# Mutating a minibinder against a JAB domain protein

The target is a JAB domain-containing protein from Pseudomonadota, possibly just one domain of it.

Target sequence: MSEVTISDLASRYEHDLAAPERCGFVLPDGSVVEVQNICHEPADGFDIAAEDLLKYEDNAIASWHTHTGTDCNLTRDDLASFLNYPHLHHYIVGSDGVACYAVEQGRVVRAATYSSSRHAEEHPLRAD

Starting binder: MKRILEFSEEEQKEQERYRKESIKYLKKALDILENESDEEYFDALIELMDEYADFIASMGGILGVVIELAEKYSKEEAKKFLRKKLERIEAQ

All structures and binding outcomes here are computational predictions, and none has been measured.

## E14K

What does E14K, in the binder's first helix, do? It is predicted to diminish binding, so the starting design remains the reference, the best design so far. Binder Glu14 forms a salt bridge with target Arg76, whereas lysine puts a like charge beside it. Repulsion probably explains the loss, and the binder shifts position.

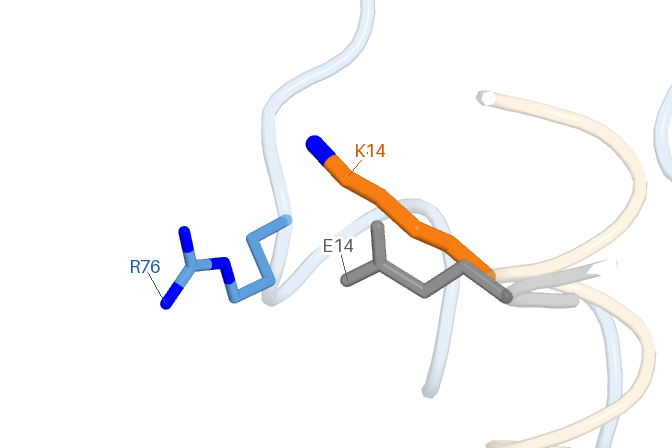
E14K beside target Arg76, with the old side chain gray, the new one orange and target residues blue. Throughout, dashed lines are the polar contacts of just the one model drawn; a bond that most other predictions lack is treated as absent in the text.

## I4L, F7L, E14R and R88S

How do I4L, F7L, E14R and R88S fare together? The calculation disfavors them. Binder Leu4 settles against target Arg110, but Leu7 lacks the phenylalanine's packing on target Leu74, Val108 and Leu125. Binder Arg14 brings positive charge to target Arg76, and Ser88 gives up salt bridges to target Glu57 and Asp58. Any of these losses could contribute.

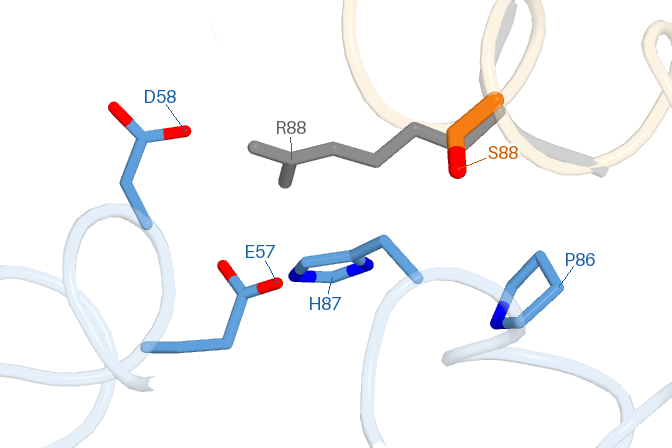
R88S with target Glu57, Asp58, Pro86 and His87.

## K2R and E11R

What follows from K2R in the binder's opening loop and E11R in its first helix? The modelled interface improves, and this variant becomes the reference. The binder repositions, losing the packing of Glu11 on target Leu125. Neither new arginine holds a steady contact in this model, so the contacts leave the gain unexplained.

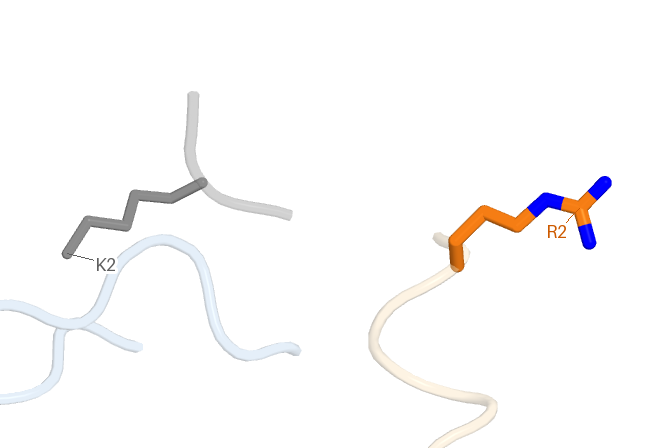
K2R, with the old binder laid onto the new pose and no target residue close enough to draw.

## R3N, L26A, D50E and V65A

Do R3N, L26A, D50E and V65A make a difference? Predicted binding is about the same, and the reference stays. The first three binder positions have no stable contact before or after. In the third helix, Ala65 keeps the valine's contact with target Ala50 but loses Leu53, which binder Phe81 now meets, perhaps compensating.

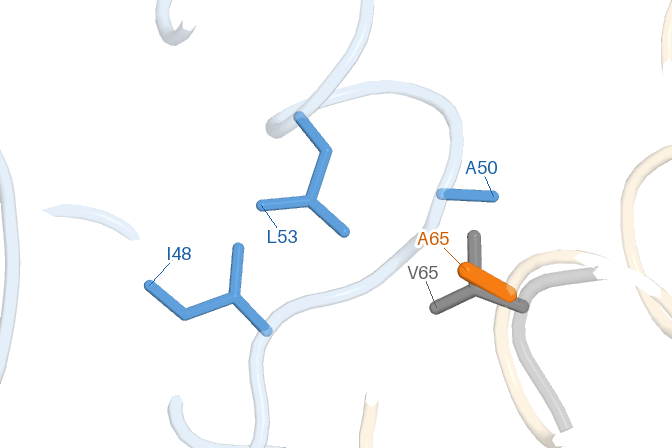
V65A near target Ile48, Ala50 and Leu53.

## E14L

What happens with E14L alone? It is predicted to boost binding and is carried forward. Binder Leu14 trades the salt bridge for packing against target Arg76. Arginine has a hydrocarbon stem beneath its charged tip, and covering that stem may be worth more than an exposed ion pair, which competes with water.

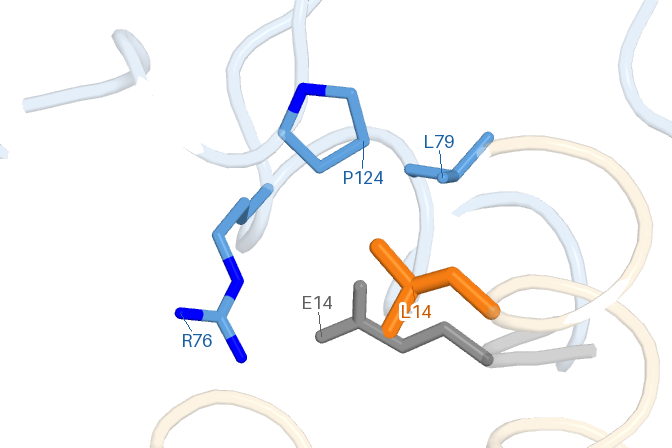
E14L with target Arg76, Leu79 and Pro124.

## R11M and V65G

How does the binder respond to R11M and V65G? This variant is inferior by the score. In the current reference's model, binder Arg11 hydrogen-bonds to the backbone of target Val108; methionine loses that bond and only grazes target Leu79. Binder Gly65 gives up packing on target Ala50 and Leu53 and may loosen its helix. A new salt bridge from binder Lys72 to target Glu51 does not rescue the pair.

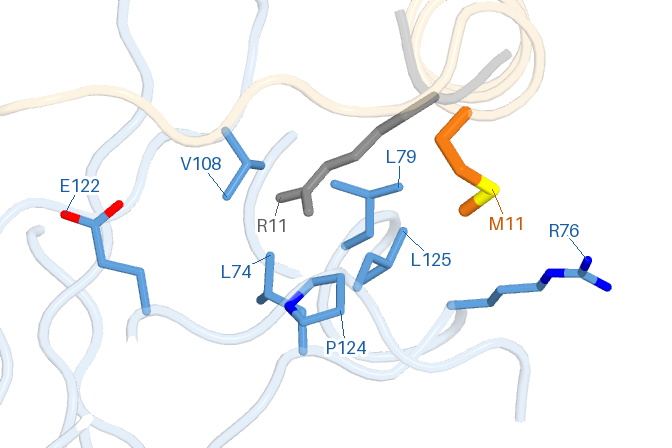
R11M amid target residues including Leu74, Leu79 and Val108.

## R11L and S58D

What about R11L with S58D? The variant is predicted to bind far worse. Binder Leu11 rests on target Leu79 but cannot make the arginine's bond to Val108. In a binder loop, Asp58 loses the serine's contact with target Ser81 and lies near Arg76 and the potentially repellent Asp77. The binder also shifts, and its Lys85 and Gln92 lose hydrogen bonds to the target backbone, so the blame cannot be assigned to one mutation.

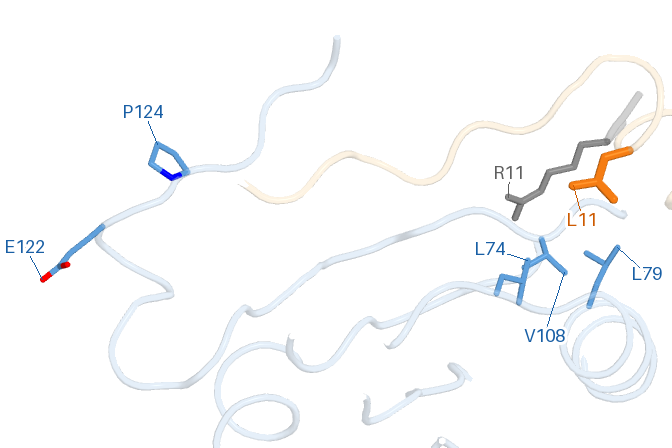
R11L with nearby target residues, including Leu79 and Val108.

## E68V and R88F

What comes of swapping two charges for nonpolar groups, with E68V and R88F? The modelled interface deteriorates. Binder Val68 cannot reproduce the glutamate's hydrogen bond to the backbone of target Ala50. In the fourth helix, Phe88 still lies against target Pro86 and His87 but forfeits the salt bridges to Glu57 and Asp58. As the pose moves, binder Leu69 leaves target Ala50 and binder Tyr73 leaves target Leu54.

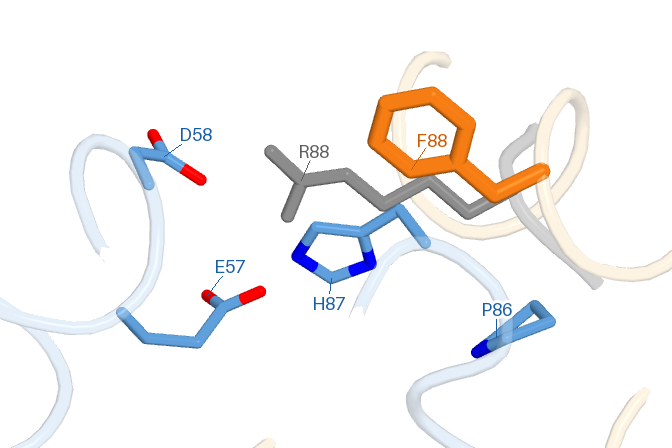
R88F facing target Glu57, Asp58, Pro86 and His87.

## F7Y and E68D

Do the conservative mutations F7Y and E68D matter? The calculation rates them about level with the reference, which stays. Binder Phe7 has no lasting contact by now, and tyrosine merely brushes target residues 108 to 110. The shorter binder Asp68 loses the hydrogen bond to target Ala50, suggesting that this bond is dispensable.

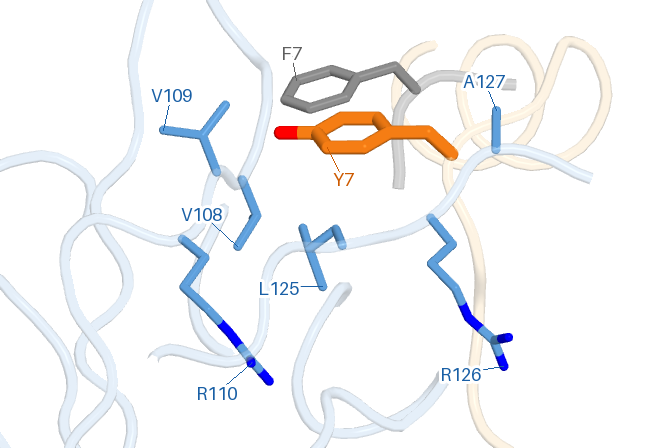
F7Y near target residues including Val108, Val109 and Arg110.

## F7D, Q15N, M59G and F81W

Where do F7D, Q15N, M59G and F81W lead? They are favored by the calculation, and all four enter the reference. Binder Asn15 keeps the glutamine's packing on target Leu79, Leu83 and Arg107 and its bond to the Val108 backbone, adding another to the Gly106 backbone. Binder Trp81 offers a hydrogen bond to target Glu57, which phenylalanine cannot.

Binder Asp7 and Gly59 make no consistent contact. In the shifted pose, however, binder Ile4 lies along target Leu74, Thr75 and Arg76, with a backbone-to-backbone hydrogen bond to Leu74. No one mutation can be given the credit.

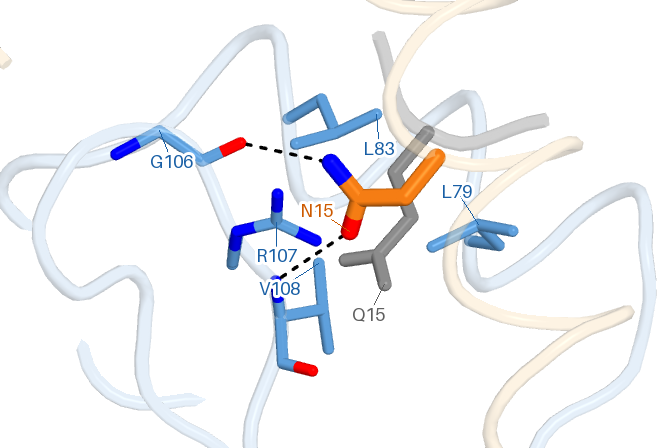
Q15N with target Leu79, Leu83, Gly106, Arg107 and Val108.

## Q12D, N15Y, Y18W and I62Q

How do Q12D, N15Y, Y18W and I62Q compare? Together they are predicted to bind worse. Binder Asp12 gains a salt bridge to target Arg107, and binder Gln62 a hydrogen bond to target Tyr85. But binder Tyr15 loses the bond to target Gly106, and binder Trp18 moves from target Arg76, Leu79 and Ala80 to Leu83 and Asn84. The larger rings may displace the binder, whose Ile4 contacts also fall away.

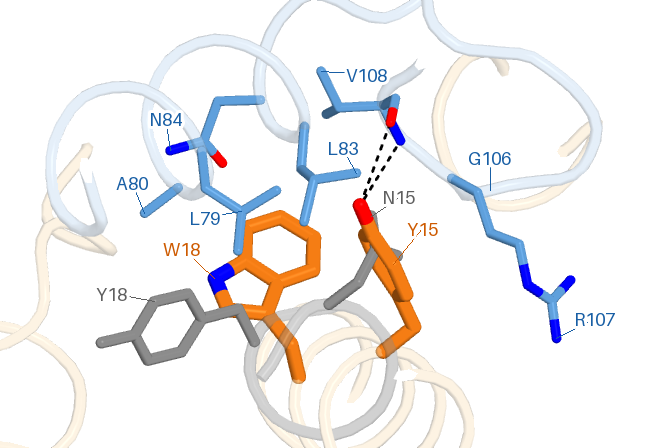
N15Y and Y18W near target residues including Leu79, Leu83, Asn84 and Gly106.

## I4P and K85A

What is the effect of I4P and K85A? Predicted binding hardly moves, and neither is kept. Proline has no backbone NH, and binder Pro4 loses the bond to target Leu74 and most of the packing. Binder Ala85 loses the lysine's salt bridge to target Glu57 and its bond to the Asn84 backbone. These contacts seem less important than they look, though new packing of binder Trp81 on target Tyr85 may offset them.

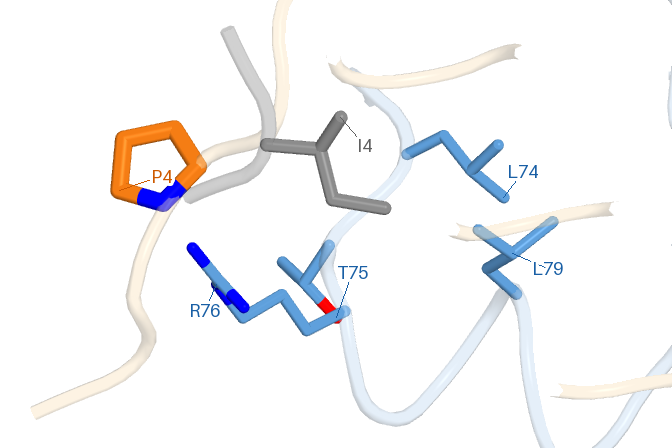
I4P beside target Leu74, Thr75, Arg76 and Leu79.

## R2K, Q12N, L14E and V65I

What results from R2K, Q12N, L14E and V65I? The modelled interface deteriorates sharply. Binder Glu14 restores the salt bridge to target Arg76, but binder Ile4 and Arg11 lose their bonds to the target backbone. Binder Lys2 and Asn12 have little or no contact, and Ile65 meets target Leu53 as valine does. The result fits the earlier preference for Leu14, although the other mutations may share responsibility.

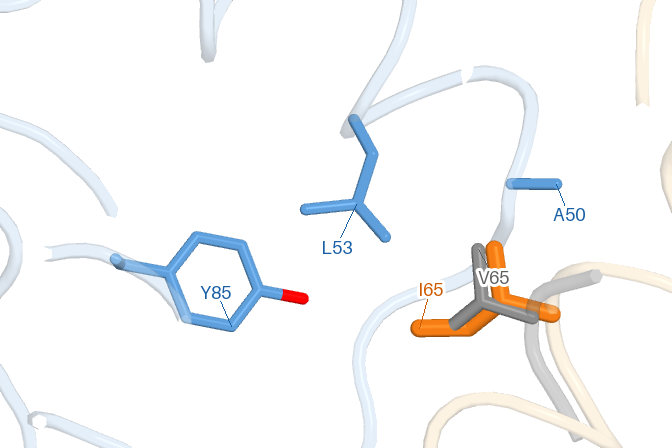
V65I with target Ala50, Leu53 and Tyr85.

## E16D and R88Y

Do E16D and R88Y change the prediction? It is essentially unchanged, so the reference stands. Binder Tyr88 retains packing on target Pro86 and His87 while losing both of the arginine's salt bridges. Binder Asp16 gains one with target Arg107, possibly balancing the loss. Arg88 is thus replaceable in at least this setting.

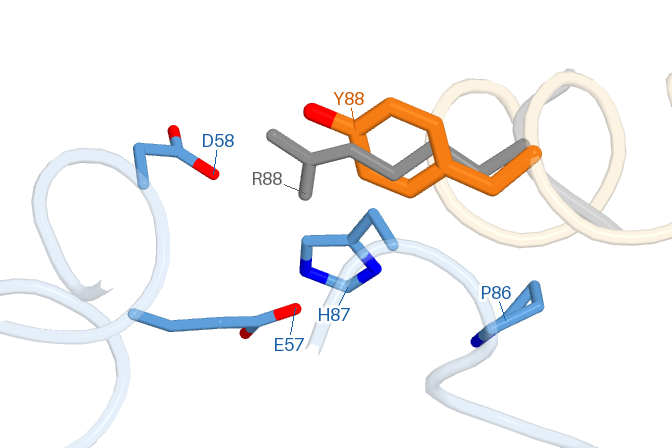
R88Y with target Glu57, Asp58, Pro86 and His87.

## N15D, R19Y, I62L and Y73T

How does the combination of N15D, R19Y, I62L and Y73T perform? It is disfavored by the calculation. Binder Asp15 lacks the amide's hydrogen-bond donor and loses the bond to target Gly106, along with packing on Leu83. The small binder Thr73 no longer reaches target Leu54. Binder Tyr19 keeps contact with target Gly106, and binder Leu62 adds target Tyr85, so positions 15 and 73 are the likelier causes.

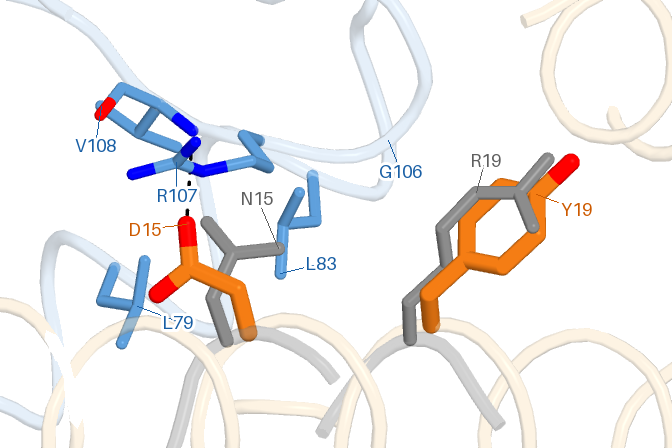
N15D and R19Y near target Leu79, Leu83, Gly106, Arg107 and Val108.

## V65A

What does V65A do on its own? The calculation finds no clear difference, and valine stays. Binder Val65 sits against target Leu53, while alanine only skims Leu53 and Ala50. The extra bulk appears to add little here.

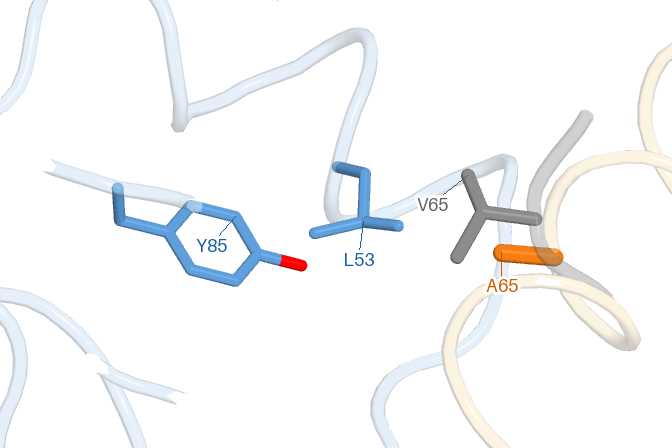
V65A near target Leu53 and Tyr85.

## K85Q

And K85Q alone? It is predicted to bind about as well as the reference and is not adopted. Binder Gln85 keeps the hydrogen bond to the backbone of target Asn84 but loses the salt bridge to Glu57. Binder Trp81 gains packing on target Glu57 and Tyr85, which may help make the charge unnecessary.

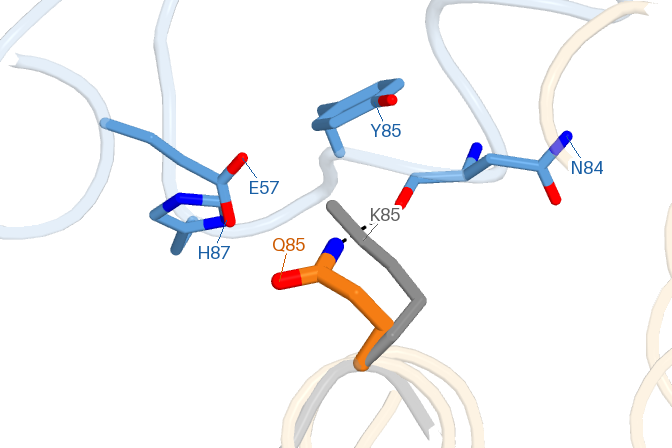
K85Q with target Glu57, Asn84, Tyr85 and His87.

## R2K, I4A, Y18K and R19K

What do R2K, I4A, Y18K and R19K bring? This variant is far inferior by the score. Binder Lys2 is barely in contact, Ala4 lets go of the target's Leu74 region, and Lys19 leaves target Gly106. Binder Lys18 keeps target Leu79 but loses the tyrosine's packing on Arg76 and Ala80. Binder Arg11 and Asn15 also lose their bonds to target Val108 and Gly106, respectively. The cost probably reflects this combined loosening around the first helix.

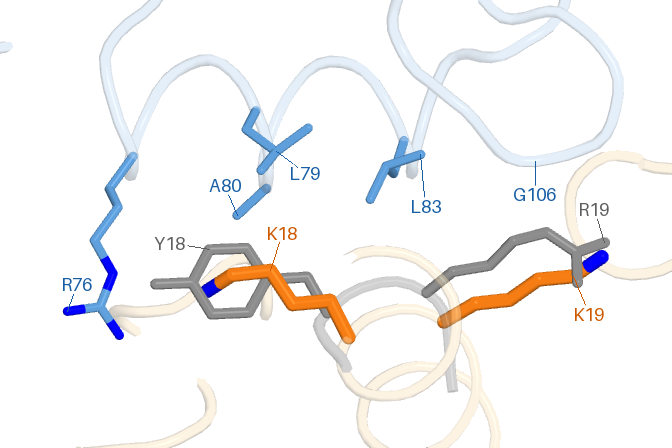
Y18K and R19K with target Arg76, Leu79, Ala80, Leu83 and Gly106.

## What the target wants from a binder

The best design carries K2R, F7D, E11R, E14L, Q15N, M59G and F81W. It is predicted to bind far better than the starting design, with a confidently modelled interface.

Final binder: MRRILEDSEERQKLNERYRKESIKYLKKALDILENESDEEYFDALIELMDEYADFIASGGGILGVVIELAEKYSKEEAKKWLRKKLERIEAQ

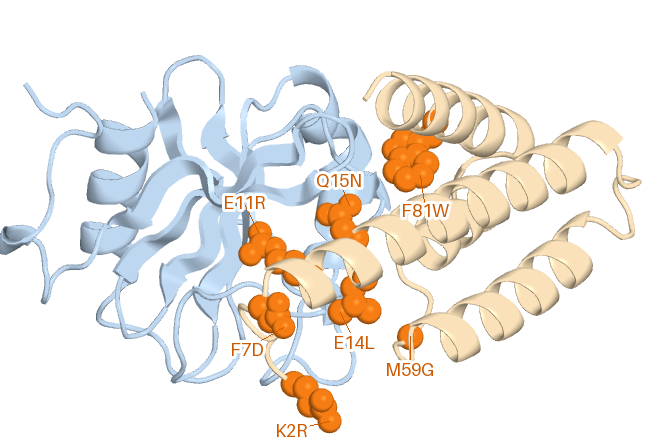
The final complex, with the target pale blue, the binder pale orange and side chains that differ from the start as orange spheres.

The predictions favor a first helix that combines nonpolar packing with hydrogen bonds to the target's backbone. The clearest evidence is at binder position 14, where leucine against target Arg76 beats glutamate, and lysine does worse than either. Combined mutations also point to binder Tyr18 over target Arg76, Leu79 and Ala80, to binder Asn15 bonding with target Gly106 and Val108, and to binder Arg11 bonding with Val108.

Elsewhere, the best model covers target Ala50, Leu53 and Leu54 with binder Val65, Leu69 and Tyr73. It meets the acidic target pair Glu57 and Asp58 with binder Trp81, Lys84, Lys85 and Arg88. This side is more forgiving, accepting alanine at binder position 65 and glutamine at 85.

The calculations argue against positive charge at binder position 14. Less directly, they discourage nonpolar replacements for Arg11, replacing Asn15 or Tyr18, and removing several neighboring contacts at once. An added salt bridge is no guarantee of better predicted binding.